User: How does a small helical protein grip a surface that mixes arginines and lysines with acidic, polar and a few greasy side chains? The target is a winged helix-turn-helix transcriptional regulator from Actinomycetota, possibly just one domain of it, and the design is a 75-residue minibinder.

Target: MKDPPPPDAREPAPTAAAPTPRQWTFLTNHGHVLICLSRNPDARIRDVAAQVGITERAAQGILSELEADGYVTKVKRGRRNRYRIHREQTFRHPAEDSHPVGDLLEIFTTRK

Starting binder: SLAEFYGRKAQESLNDALELIEQGASNDDVEDAFDDALLYANLYIDNAYDKREAYYLYEYIEYQKEKFKALVAAQ

Computed backbone of the complex, before any changes:
């Protein structure tokens, strides 16, 4: 007769080490999505999510916010989406809002 | 209204995705139609005064997309 497995009295064994130090980046994921779309205007949601390192649901949310706030426009080409970035739109934060988002994108799409 | 426009566009794109499945269209074409529907559903949420219907529609479209992807993965 097989004994039932003992209940796991220990929580799923988290790493014994201290919590991973918080990492930060200079840009939010909204900025990362804009850069991704500037490089690949035909990107699918799954491509954006993979490139930025976020879920598809998060990528969908960011994309809808960017469209709602006038940073991107979805344009259909056949069944495919192509995204037009309105590079003339300024950053939202008061510390940055004297610059259009095109200034950021130029750093990452124009290299020497 | 803008909310009604986006709600209708979301519904149309969902119906397009479901029709593409019936027609045996490519997995990419179906996924693109679902993703169109989700984008419009998010814009519907943003613009709806009473957001309950808009959230329900979003969740329904996402459920249908995930069901499709699971079916594809099982092939």
């Amino acid at each position: 007769m097989k004994d039932p497995p003992p209940p796991d009295a220990r929580e799923p064994a988290p790493t014994a080490a201290a919590p991973t130090p918080r990492q930060w980046t200079f840009l939010t994921n909204h900025g990362h999505v804009l850069i991704c779309l500037s490089r690949n205007p035909d990107a699918r949601i799954r491509d954006v999510a993979a490139q930025v390192g976020i879920t598809e649901r998060a990528a969908q949310g960011i994309l809808s916010e960017l469209e709602a706030d006038g940073y991107v426009t979805k344009v259909k080409r056949g069944r495919r989406n192509r995204y037009r970035i309105h590079r003339e739109q300024t950053f939202r934060h008061p510390a940055e809002d004297s610059h259009p988002v095109g200034d950021l994108l130029e750093i990452f799409t124009t290299r020497k | 209204s803008l909310a009604e426009f986006y709600g209708r566009k979301a519904q149309e794109s969902l119906n397009d995705a479901l029709e593409l499945i019936e027609q045996g269209a490519s997995n990419d074409d179906v996924e693109d139609a679902f993703d169109d529907a989700l984008l419009y559903a998010n814009l519907y949420i943003d613009n709806a005064y009473d957001k309950r219907e808009a959230y329900y529609l979003y969740e329904y479209i996402e459920y249908q997309k995930e069901k499709f992807k699971a079916l594809v993965a099982a092939q």

Model: It has to pair charges and fit the surface well enough to pay for displacing water. Every structure here, and every gain, loss or tie, is a computed estimate rather than a measurement.

The binder's second helix lies across the site, with its acidic residues facing the target's R44, R46, K74 and K76, and its middle meeting Q60, L63 and S64 on a target helix. The binder's third helix reaches the target's E56 and R57.

User: Do the binder swaps E31D and L39M strengthen binding?

Model: No, predicted binding gets much weaker. D31 keeps the salt bridge to the target's R46, but M39 rests only against the target's K74, whereas leucine also reached L63 and S64. The binder's D32 loses its packing with the target's R44, and D35 its hydrogen bond to Q60. Either swap could be responsible.

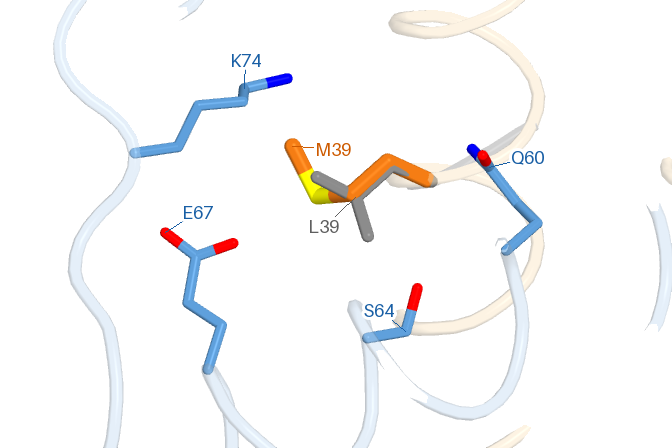
L39M near the target's Q60, S64, E67 and K74, with the old binder laid onto the new pose and the old side chain gray, the new one orange and target residues blue. Throughout, dashed lines are the polar contacts of just the one model drawn; the description keeps to bonds found in a majority of the models.

User: Does L39A alone bring about stronger binding than the starting design?

Model: Yes, stronger binding is predicted. Alanine only grazes the target's Q60 and K74, giving up leucine's packing, while the binder's D35 loses its hydrogen bond to Q60 and D36 its salt bridge to K74. These contacts don't explain the gain. L39A is carried forward in the best design so far.

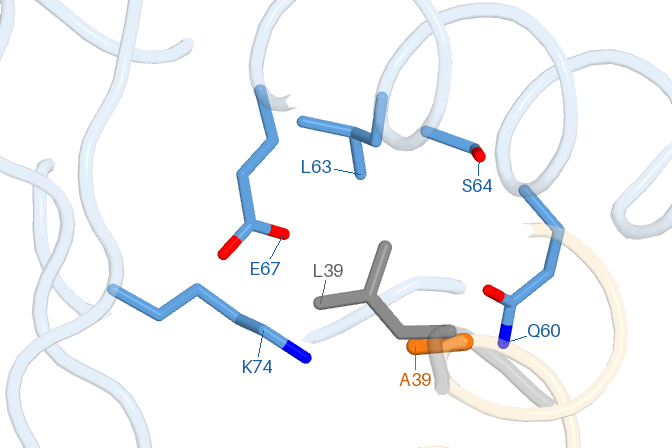
L39A beside the target's Q60, L63, S64, E67 and K74.

User: Is adding D29Y and Y58E likely to be harmful to binding?

Model: Yes, likely very harmful. The binder's D29 lay against the target's R79, and its Y58 against R57. The mutant cannot be placed reliably, so its contacts are unknown. Losing an acid near one arginine or an aromatic face against the other could each be costly.

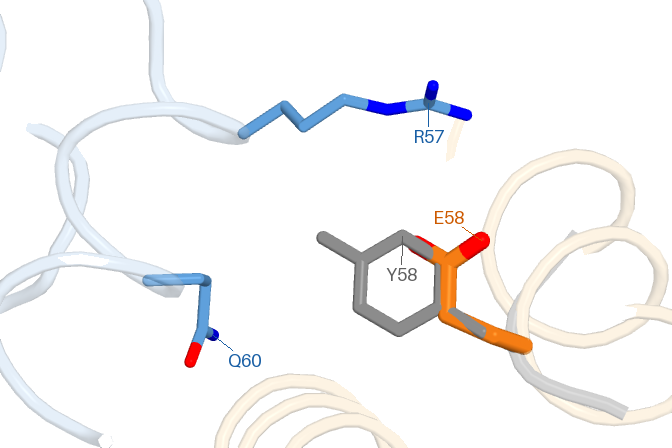
Y58E near the target's R57 and Q60, with the mutant laid onto the earlier design's pose.

User: Is the mutant with E62D and K69R predicted to improve on the best design so far?

Model: No, it is roughly equal, and is not kept. The binder's R69 bridges to the target's E56 just as lysine did. The shorter D62 loses glutamate's salt bridge to the target's R57, so that bridge seems dispensable in this pairing.

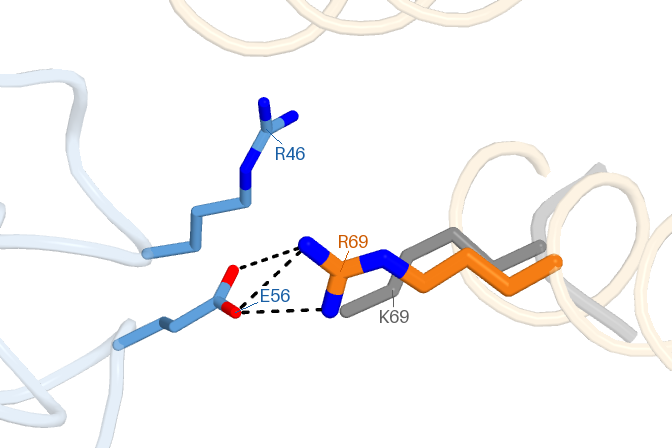
K69R with the target's R46 and E56.

User: Do D29E and L38I undermine what the best design so far does well?

Model: Yes, they are predicted to undermine it badly. The binder's D29 sat against the target's R79 and L38 against Q60, and now no dependable pose emerges. Both swaps preserve chemical class, so side-chain shape or isoleucine's poorer fit to a helix may matter.

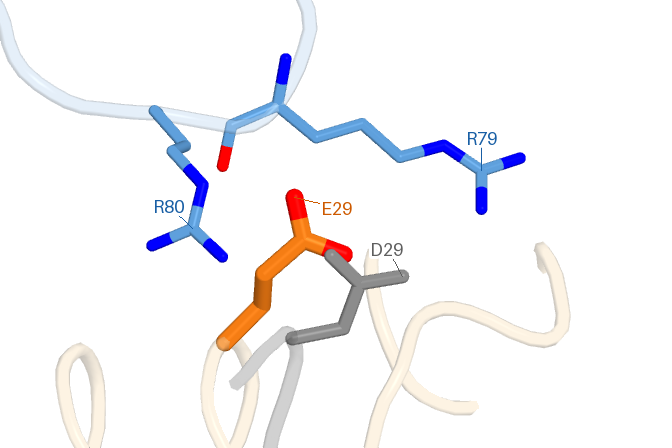
D29E near the target's R79 and R80.

User: Do N42L and D46V strengthen the binder's hold?

Model: No, the modelled hold gets far weaker. The binder's L42 still meets the target's S64 and adds Q60, but V46 has no stable contact to replace aspartate's hydrogen bond to S64, and the binder shifts. Stripping both polar groups from beside that serine may be the cost, though neither swap is isolated.

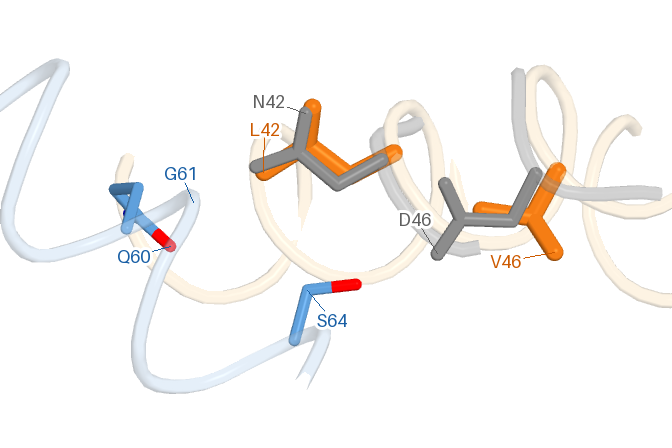
N42L and D46V facing the target's Q60, G61 and S64.

User: Do A39H and E59R bring about stronger binding than the best design so far?

Model: No, computed binding weakens. The binder's H39 settles against the target's K74, and its E31 gains packing with R46. The binder's R59 only brushes the target's R57, as glutamate did. A positive charge near that arginine may be unwelcome, but the contacts show no clear cause.

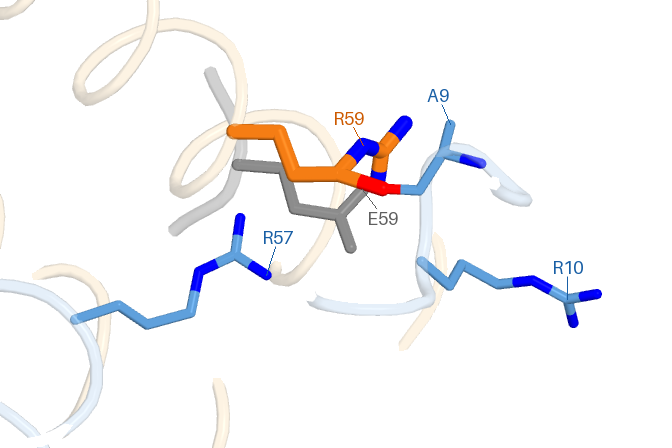
E59R with the target's A9, R10 and R57.

User: Is the combination of E31D, D36R and L43K likely to harm binding?

Model: Yes, severe harm is likely, and the pose becomes uncertain. The binder's E31 paired with the target's R46, its D36 bridged to K76 and hydrogen-bonded to N81, and its L43 skimmed S64, E67 and A68. An arginine facing K76 plausibly repels it, although the other swaps may contribute.

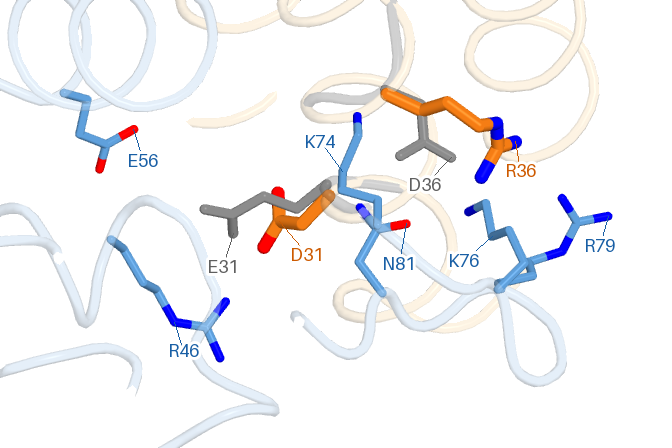
D36R and E31D near the target's R46, E56, K74, K76, R79 and N81, with the mutant laid onto the earlier design's pose.

User: Is E31R alone predicted to be an improvement?

Model: No, a large step backward, with no trustworthy pose. The binder's E31 sits near the target's acidic E56, which might seem to invite an arginine, but it also forms a salt bridge with R46. That attraction apparently matters more than the nearby repulsion.

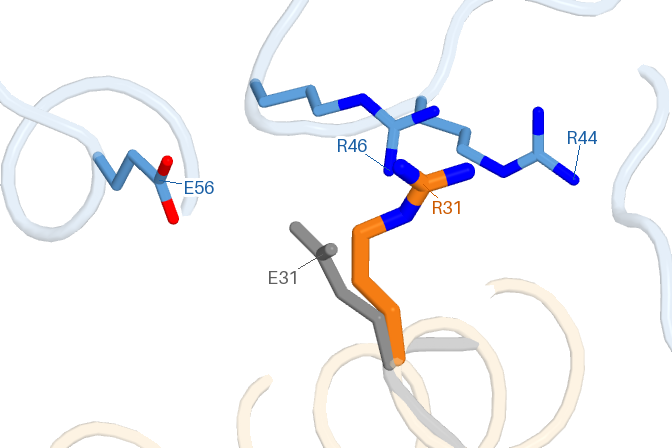
E31R near the target's R44, R46 and E56, with the mutant laid onto the earlier design's pose.

User: Does D36N undermine the best design so far?

Model: Yes, heavily, according to the prediction, which no longer settles on a position for the binder. Asparagine is about aspartate's size and could still hydrogen-bond to the target's N81, but it cannot form the salt bridge to K76. The negative charge is probably what this position needs.

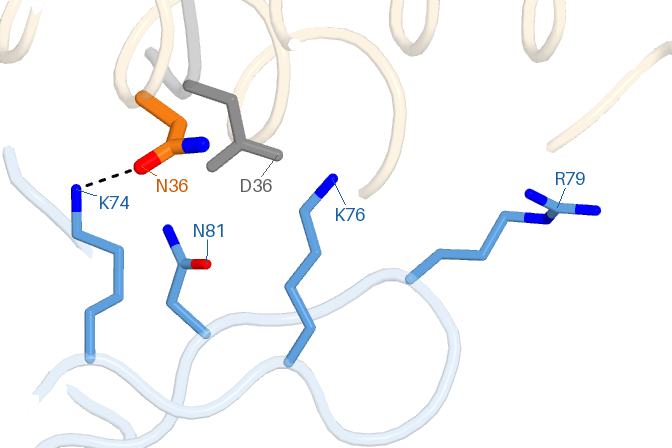
D36N near the target's K74, K76, R79 and N81.

User: Does E62Q strengthen binding?

Model: No, binding is expected to get much weaker. The binder's Q62 loses the salt bridge to the target's R57, and its L20 comes away from R79. The earlier mutant with D62 also lacked that bridge yet held level, so negative charge in this region may matter more than the direct pairing, though K69R clouds that comparison.

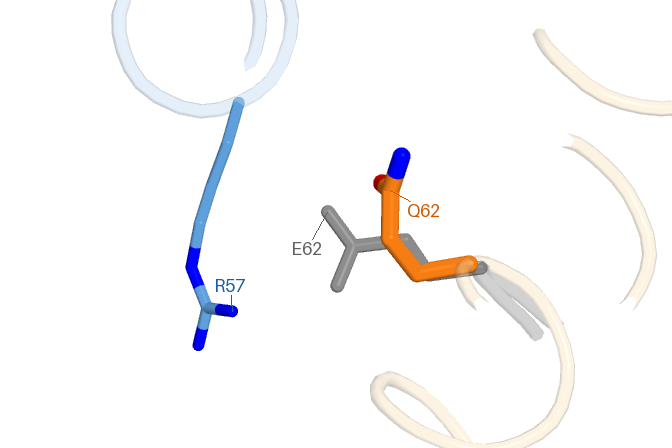
E62Q beside the target's R57.

User: Do N42Q and I61M bring about stronger binding?

Model: Yes, stronger binding results in the model. The binder's longer Q42 rests on the target's G61 instead of S64, and its E31 gains packing with R46. Binder residue 61 has no lasting target contact either way, so any effect there is presumably indirect. Neither swap can take sole credit, and both enter the best design so far.

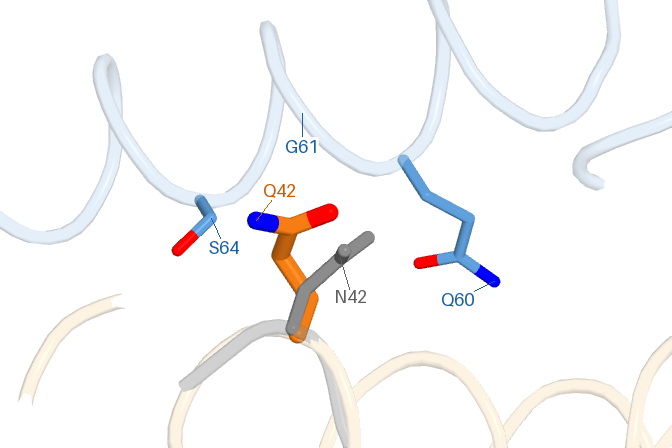
N42Q with the target's Q60, G61 and S64, the old binder laid onto the new pose.

User: Is a mutant with A39F, Q42N and D46L likely to be harmful to binding?

Model: No, likely beneficial. Where alanine made only glancing contact, the binder's F39 lies against the target's L63, S64, E67 and K74, with a backbone hydrogen bond to S64. The restored N42 returns to S64, and the binder's L46 trades aspartate's hydrogen bond for packing with the target's S64 and E65.

The pose shifts, and the binder's D32 regains packing with the target's R44, D35 its hydrogen bond to Q60, and D36 its bridge to K74. The binder's E66 moves away from the target's like-charged E56, while E31 loses its extra packing. Broader nonpolar coverage may explain the gain, but credit belongs to the set. All three swaps are carried forward, along with M61.

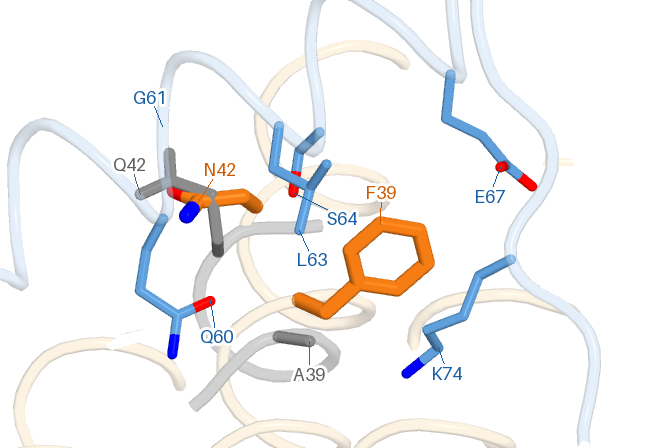
A39F and Q42N among the target's Q60, G61, L63, S64, E67 and K74.

User: Is L46I predicted to improve on that design?

Model: No, the two are roughly equal. The binder's I46 keeps the contacts with the target's S64 and E65 and also reaches A68. Either greasy shape seems to serve here, and leucine stays.

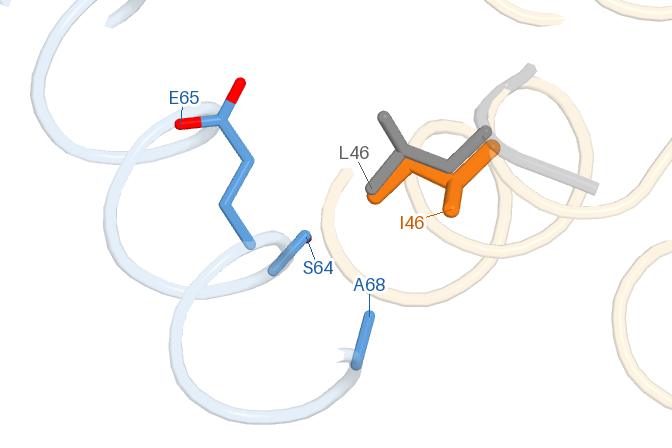
L46I against the target's S64, E65 and A68.

User: Do D28S and D32Y undermine what that design does well?

Model: Yes, the predicted damage is large, and the binder's placement becomes doubtful. Both binder aspartates lay against the target's R44 and formed salt bridges with it, and D28 also bridged to R46. Serine and tyrosine can hydrogen-bond, but presumably cannot replace that charge.

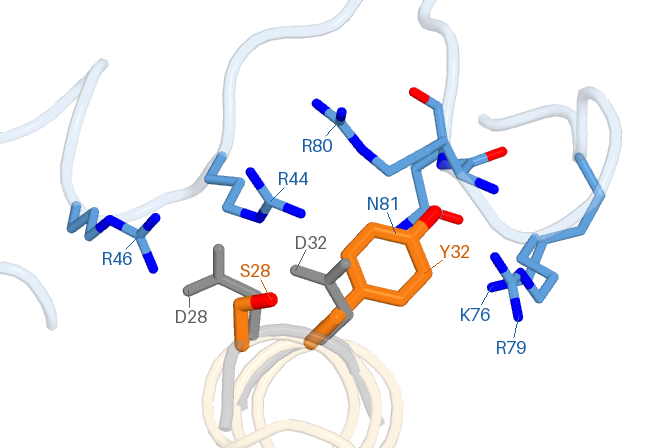
D32Y and D28S near the target's R44, R46, K76, R79, R80 and N81, with the mutant laid onto the earlier design's pose.

User: Do L38E and Y58R strengthen binding?

Model: No, predicted binding gets weaker. The binder's E38 still leans on the target's Q60, but R58 puts a positive charge beside the target's R57, where tyrosine had packed. The binder's E59 and E62 both lose their bridges to R57. Repulsion is a reasonable suspect, and renewed packing of the binder's E31 with R46 doesn't make up the loss.

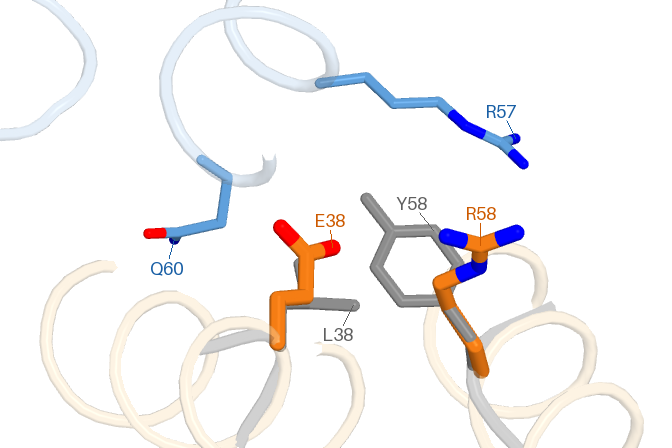
L38E and Y58R with the target's R57 and Q60.

User: Do F5E, L38P and E59S bring about stronger binding?

Model: No, computed binding weakens sharply. Binder residue 5 stays clear of the target, and P38 still touches the target's Q60. The binder's S59 exchanges the R57 salt bridge for a hydrogen bond to the backbone of the target's D8. The binder's D35 gains one to the backbone of the target's I45, but D28 and D32 lose packing with R44. Proline may distort the contact helix, though the swaps can't be separated.

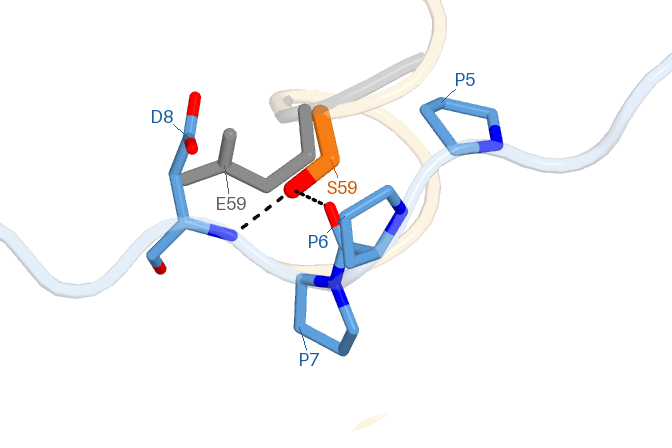
E59S near the target's P5, P6, P7 and D8, with the old binder laid onto the new pose.

User: Is N42D likely to be harmful to binding?

Model: Yes, likely very harmful. The binder's D42 stays against the target's S64 and even adds a hydrogen bond to the backbone of G61, while the binder's D35 loses its bond to Q60. The new bond may not repay the cost of shielding a charge from water with no positive partner.

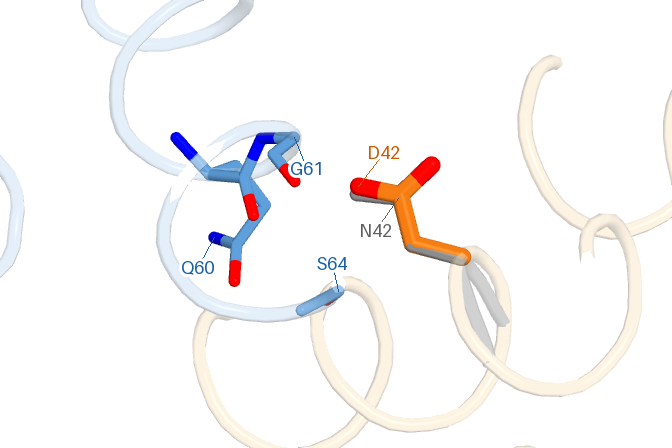
N42D with the target's Q60, G61 and S64, the old binder laid onto the new pose.

User: Is the mutant with E31K and E62D predicted to be an improvement?

Model: No, a major step backward, with no credible pose. The binder's E31 bridged to the target's R46, and its E62 to R57. Since D62 was tolerated in an earlier mutant and E31R alone was damaging, the charge reversal at 31 is the likelier cause.

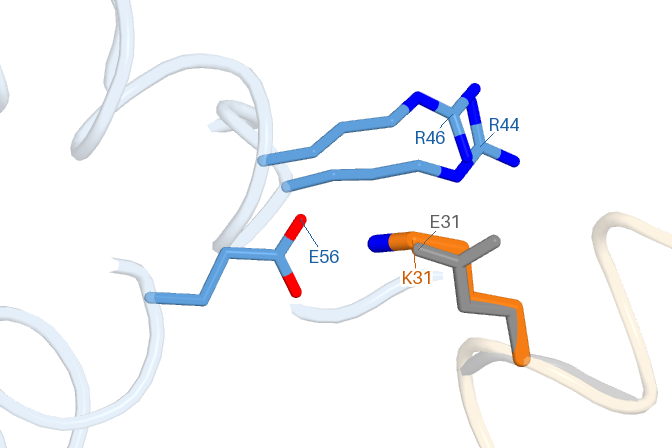
E31K near the target's R44, R46 and E56, with the mutant laid onto the earlier design's pose.

User: Which design is best overall, and what does this target want from a binder?

Model: The best carries L39F, D46L and I61M relative to the start. It is predicted to bind far better than the starting design, and its interface is modelled with confidence.

Final binder: SLAEFYGRKAQESLNDALELIEQGASNDDVEDAFDDALFYANLYILNAYDKREAYYLYEYMEYQKEKFKALVAAQ

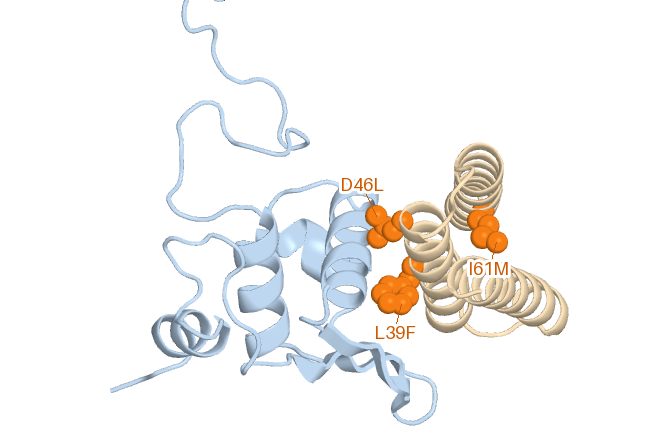
The whole final complex, with the target pale blue, the binder pale orange and the side chains that differ from the start as orange spheres.

The predictions favor acids along the binder's second helix: D28, E31 and D32 for the target's R44 and R46, and D36 for K74 and K76. Single swaps support 31 and 36 most directly. The binder's D35 adds a hydrogen bond to the target's Q60.

Further along, they favor mostly nonpolar cover for the target helix from Q60 to A68, using the binder's L38, F39, L43 and a leucine or isoleucine at 46, with a neutral amide at 42. Size alone is a poor guide at 39, since alanine beat leucine and phenylalanine helped in combination.

On the binder's third helix, they favor Y58 and the acidic E59 and E62 around the target's R57, with the basic K65 and K69 facing its E56. They disfavor neutralizing or reversing the acids that face the target's basic residues, adding positive charge beside R57, placing an acid at binder position 42 and, more tentatively, putting proline in the contact helix.